The target is a DUF6802 domain-containing protein from Rhodococcus.

Target sequence: MATMDSPLLPELDPESFGHGSGPVALTDLTHDIDGDGVLDTQTFVVGDSTVVASDMDGDGDADHLTMFDSSGGFESWEFQRHDDGTETWTRTDEGNLSGL

Starting minibinder sequence: PSEEAKEALKLLQENKDDFLKIIEEVIEEEAKKKGKKGKKKKIKIKFESILNAFEENEGLLILVAKIYKYIKAKGSKDLRRVLLALIIEILAQ

Computed backbone of the complex, before any changes:
């Protein structure tokens, strides 16, 4: 069975993603949304979800990501490394685009 | 084109100046977050370029229009960044 045939896509499962998910490595940054000539953002599709993820501090892992499902639902997340060495995702926004 | 795509296009066309203003504001916001000085390549986006690019990206058109509508109704720091990223994706195809 062929997978999504996406060996260049970041490892992310939108169905199981949450607070305790680990870092998401961005392997193919394709957008420069702040215009400084350094690519910082990648947009990709995993399953039925569209994901927009950004590495703004240049460490190779996503700092922000937003996932859109096929129903118009979305969640935005911010990655944090804490002083005690733990790494967590915090949901910074959520909603549904269809109700407006 | 689907009915959703027609509605999305109509929304963006009817609000093109406001839509472009939001995108230009986001470009400036993202440039400031880096804190860099010196040479910055300012991204310029023309509405006609967006329209021409949507022929092969109806799904993205629909998503962009819905995000724009959400930003106008509720605001969202995160979705403003996402809007810019999706526009760049559409134009880069």

All structures here are computed, and every effect on binding is judged from those models and their interface scores rather than measured.

What does E30V, in the binder's first helix, do to the interface?

Prediction: The modelled interface holds steady, and the starting design remains the reference. Valine rests against target I33 and D34 as glutamate did, although binder R81 loses touch with I33. The acidic group appears dispensable here.

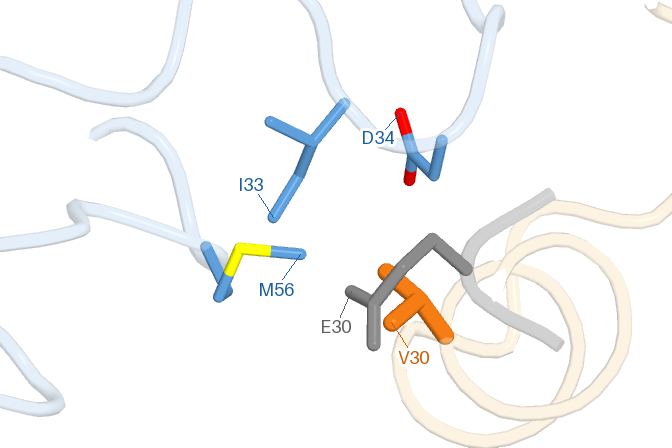
Binder mutation E30V near target I33, D34 and M56, with the old side chain in gray, the new one in orange and target residues in blue. Dashes in these pictures mark polar contacts in a single prediction; some don't hold up in repeat predictions, and the text doesn't count them.

How does the design respond to R81I and L84I together, both in helix 4?

Prediction: Predicted affinity is essentially unchanged, so neither mutation is kept. Binder position 81 trades target I33 for M56 while staying against H64, and position 84 still touches target I33. Elsewhere, binder K34 gains a hydrogen bond to the target's M56 backbone, while binder E30 loses its contacts. Gains and losses may cancel.

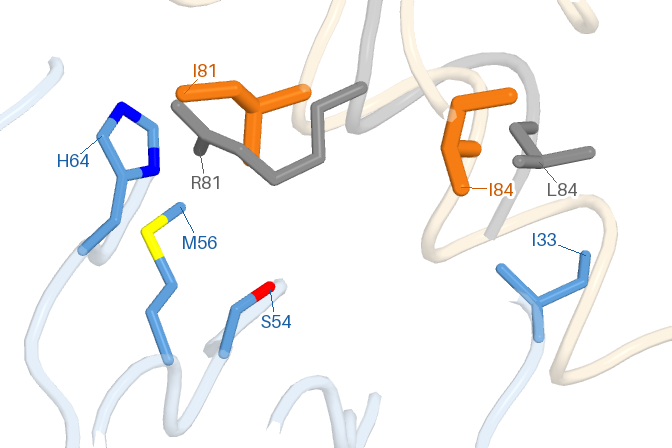
Binder mutations R81I and L84I beside target I33, S54, M56 and H64.

What happens when I67S puts a small polar side chain in helix 3?

Prediction: The design is level with the reference by the score, and I67 stays. Isoleucine lay against target F68, whereas serine only grazes F68 and L97. Binder Y70 picks up target G95. The interface seems able to spare some nonpolar bulk at position 67.

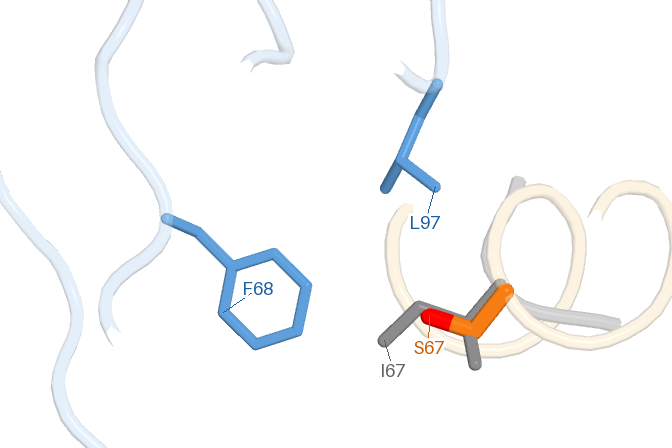
Binder mutation I67S with target F68 and L97.

What comes of pairing A73F in helix 3 with E89H in helix 4?

Prediction: Predicted affinity increases, and the double mutant becomes the reference. Phenylalanine offers a larger nonpolar surface to target L100, which alanine already touched. Histidine keeps glutamate's hydrogen bond and packing with target H31 and also reaches T43, on a strand. Either change could help, and this step cannot separate them.

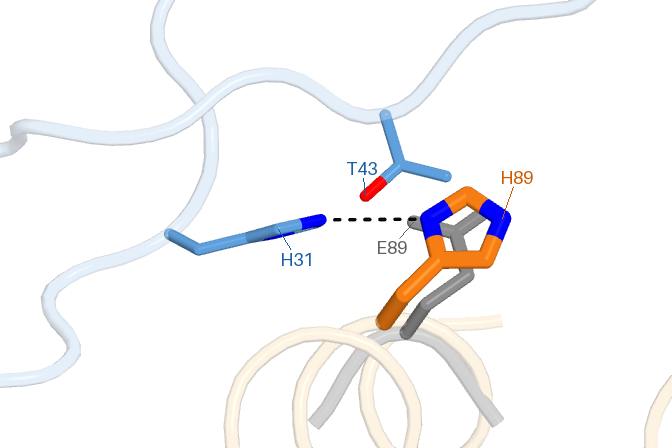
Binder mutation E89H with target H31 and T43.

How does a smaller ring fare in helix 3, with Y70H?

Prediction: The modelled interface improves, and H70 joins the reference. Tyrosine touched target F74, L97 and L100, and histidine keeps the first two. L100 now meets binder E7 and K66, while binder K69 shifts its hydrogen bond from the backbone of target L100 to that of G99. The smaller ring may let the target's tail settle more comfortably against the binder.

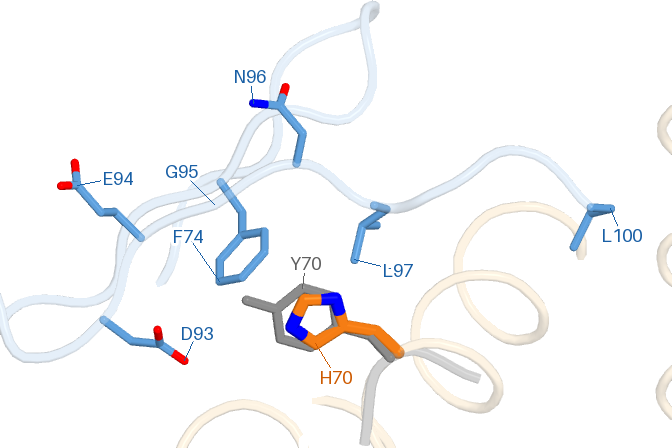
Binder mutation Y70H among target F74, L97, L100 and nearby residues.

What is the effect of an acidic side chain in helix 3, introduced by I67E?

Prediction: Predicted affinity decreases sharply, and the mutation is dropped. Isoleucine sat against target F68 and L97, but with glutamate the complex cannot be placed reliably, so no new contacts can be read. Since serine was tolerated earlier, the likely problem is burying a charge against nonpolar residues, on a target that is already acidic.

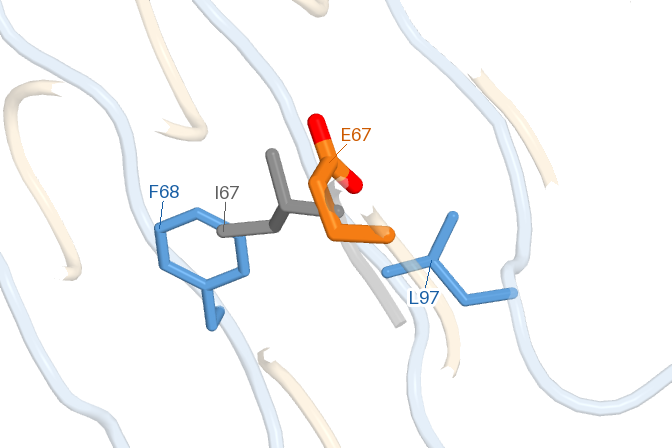
Binder mutation I67E with target F68 and L97.

Does reversing a charge in helix 1 with E7K make a difference?

Prediction: The result is comparable by the score, and the reference stands. Lysine touches target L100 just as glutamate did, and a leucine has no charge to pair with either. Elsewhere, binder R81 loses a hydrogen bond to target S54 at no evident cost.

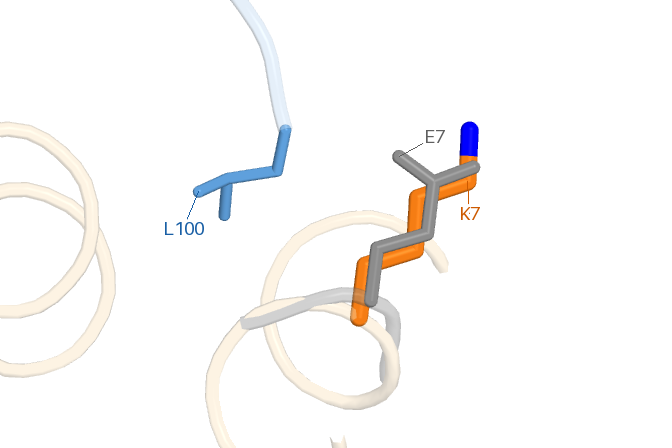
Binder mutation E7K next to target L100.

What follows when K66F and I67W place two aromatic rings side by side in helix 3?

Prediction: The modelled interface deteriorates severely, and both mutations are discarded. Binder K66 lay against target L97 and L100, and binder I67 against F68 and L97. The mutant has no dependable binding arrangement. Aromatic rings suit such neighbours chemically, so crowding is a plausible cause, though neither mutation can be blamed individually.

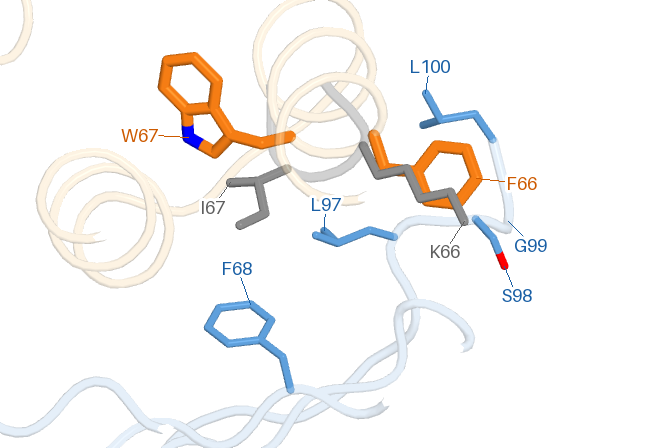
Binder mutations K66F and I67W near target F68 and L97 through L100.

Where do L63H in helix 3 and I88S in helix 4 leave the design?

Prediction: It is far inferior by the score, so the reference is retained. Binder L63 touched target T50 and F68, whereas histidine finds no stable partner. At binder position 88, serine keeps target H31 but loses I33. Both mutations remove nonpolar packing, which probably explains the drop, but their shares are unknown.

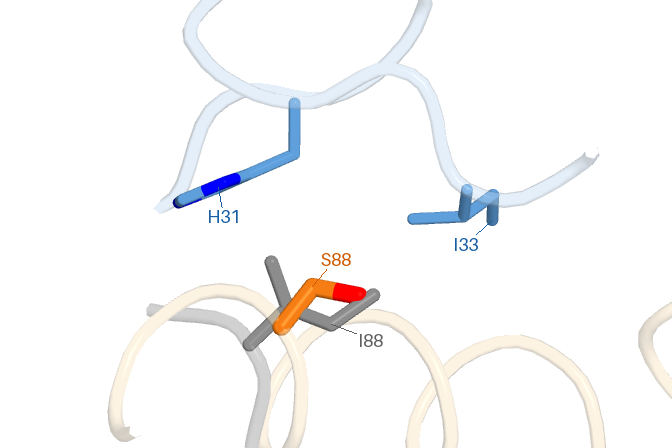
Binder mutation I88S with target H31 and I33.

What results from D78N together with H89E, which restores the original glutamate in helix 4?

Prediction: Predicted affinity decreases, and neither is adopted. Asparagine removes a negative charge near target D93 and stays against S76, but its hydrogen bond goes to H64 instead of T92. Binder E89 keeps target T43 and loses H31, and binder K34 loses its bond to the target's M56 backbone. Any relief from charge repulsion seems to be outweighed, though either mutation could be responsible.

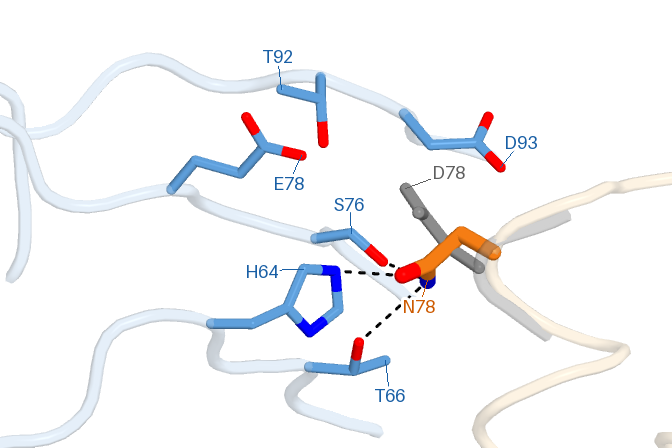
Binder mutation D78N among target H64, T66, S76, E78, T92 and D93.

How does R81I behave on its own, in helix 4 of the present reference?

Prediction: The design is superior by the score and becomes the new reference. Arginine touched target I33 and M56 and hydrogen-bonded to S54. Isoleucine gives up I33 and S54 and sits against L39 and M56, a good chemical match. Binder K34 and K36 gain hydrogen bonds to the target backbone at G37 and D36, respectively, while binder I88 and H89 leave target H31. The earlier tie involved both L84I and a different reference, and either could account for the contrast.

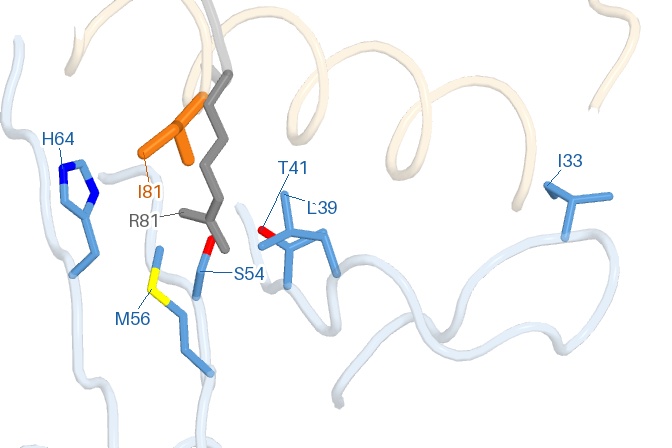
Binder mutation R81I among target I33, L39, T41, S54, M56 and H64.

What does the longer, polar side chain of A92Q do near the end of helix 4?

Prediction: The modelled interface deteriorates, and A92 is kept. Alanine only brushed target T30, while glutamine hydrogen-bonds to its backbone and to H31. Binder K34 gains a salt bridge with target D34 but loses G37 and V38, and binder K36 loses its backbone bond to target D36. The new bonds may come at the price of a better arrangement of this loop.

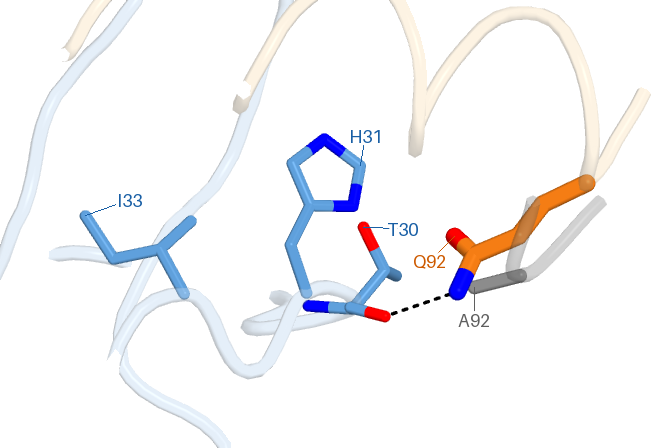
Binder mutation A92Q with target T30, H31 and I33.

Does the charge reversal K33E in helix 1 matter?

Prediction: Predicted affinity stays about the same, as does the choice of reference. Neither lysine nor glutamate makes lasting contact with the target, which probably explains the indifference.

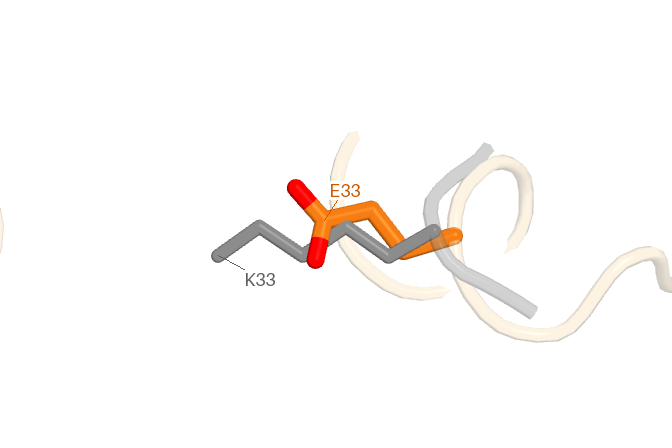
Binder mutation K33E, with no target residue close enough to be drawn.

What does E7K do now that the binder carries I81?

Prediction: Again the design ties by the score and is not carried forward. Lysine preserves the contact with target L100, and binder I81 additionally touches target H64 without apparent benefit.

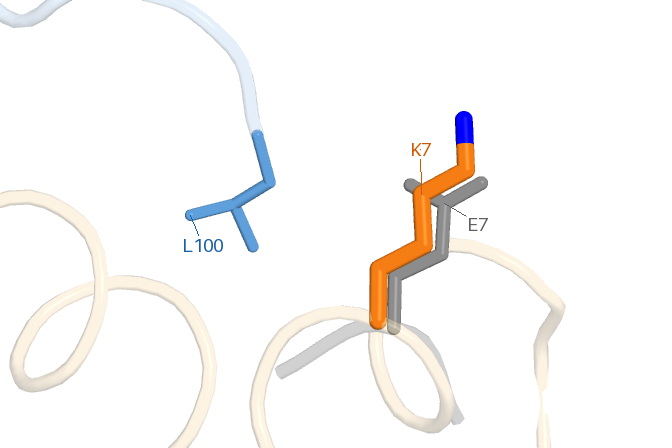
Binder mutation E7K beside target L100.

And what about a nonpolar residue at the same position, with E7I?

Prediction: The modelled interface neither improves nor deteriorates, so E7 remains. Isoleucine also touches target L100, and binder K41 gains a salt bridge with target D34. With acidic, basic and nonpolar side chains performing alike, this contact is probably peripheral.

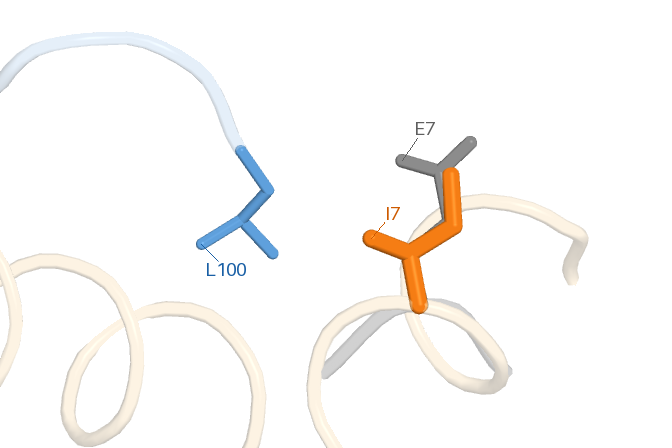
Binder mutation E7I beside target L100.

What is the effect of trimming one carbon from helix 3 with I67V?

Prediction: There is no appreciable change in predicted affinity, and the reference keeps I67. Valine maintains the contacts with target F68 and L97, although binder L86 loses target T43. As with serine, a smaller uncharged residue seems acceptable here.

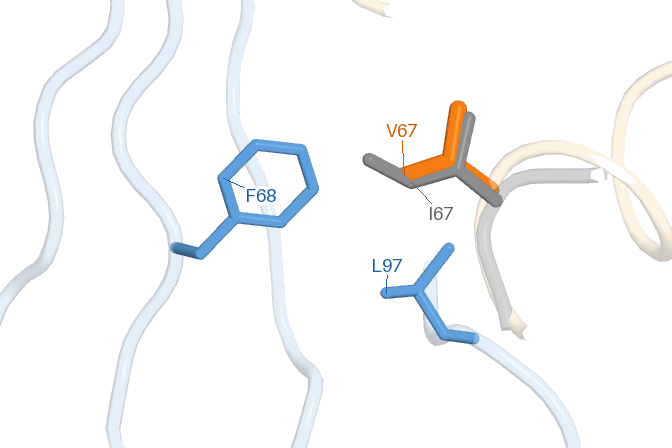
Binder mutation I67V with target F68 and L97.

How do the conservative mutations L86I and I88V play out in helix 4?

Prediction: The pair matches the reference by the score and is not adopted. Binder position 86 keeps target V52 and loses T43. Binder position 88 keeps target T30 and T41 and exchanges L39 for D32. Both side chains remain nonpolar, which may be why the reshaping is tolerated.

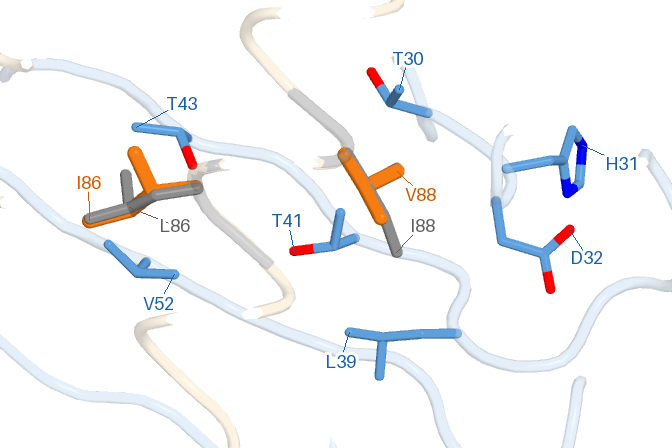
Binder mutations L86I and I88V near target T30, D32, L39, T41, T43 and V52.

The best design overall carries Y70H, A73F, R81I and E89H. It is far superior to the start by the score, and its interface is modelled with confidence.

Final sequence: PSEEAKEALKLLQENKDDFLKIIEEVIEEEAKKKGKKGKKKKIKIKFESILNAFEENEGLLILVAKIYKHIKFKGSKDLRIVLLALIIHILAQ

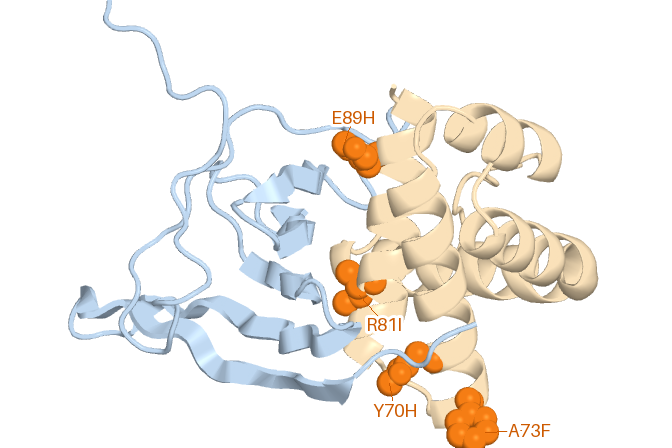
The whole final complex, with the target in pale blue, the binder in pale orange and the side chains that differ from the start as orange spheres.

For this target, the predictions favor a largely nonpolar face on helices 3 and 4. Binder L63, I67, L79 and V82 gather around target F68, while binder I81, L84, L86 and I88 cover a surface including target L39, T41, V52 and M56. Isoleucine is preferred to arginine at position 81, and histidine to tyrosine at position 70, against target F74 and L97. Position 67 suits a modest, uncharged side chain. Binder F73 and H89 are supported only as a pair, and F73 has no steady target contact in the final model.

Around that face, the favored design has hydrogen bonds from binder K34, K36 and K69 to the target's loop backbone, and from binder D78 to target H64 and T92. Binder positions 7, 30 and 33 tolerate the replacements tried. The predictions argue against glutamate at 67, paired aromatics at 66 and 67, polar replacements at 63 and 88 together, D78N combined with H89E, and glutamine at 92, despite the hydrogen bonds it forms.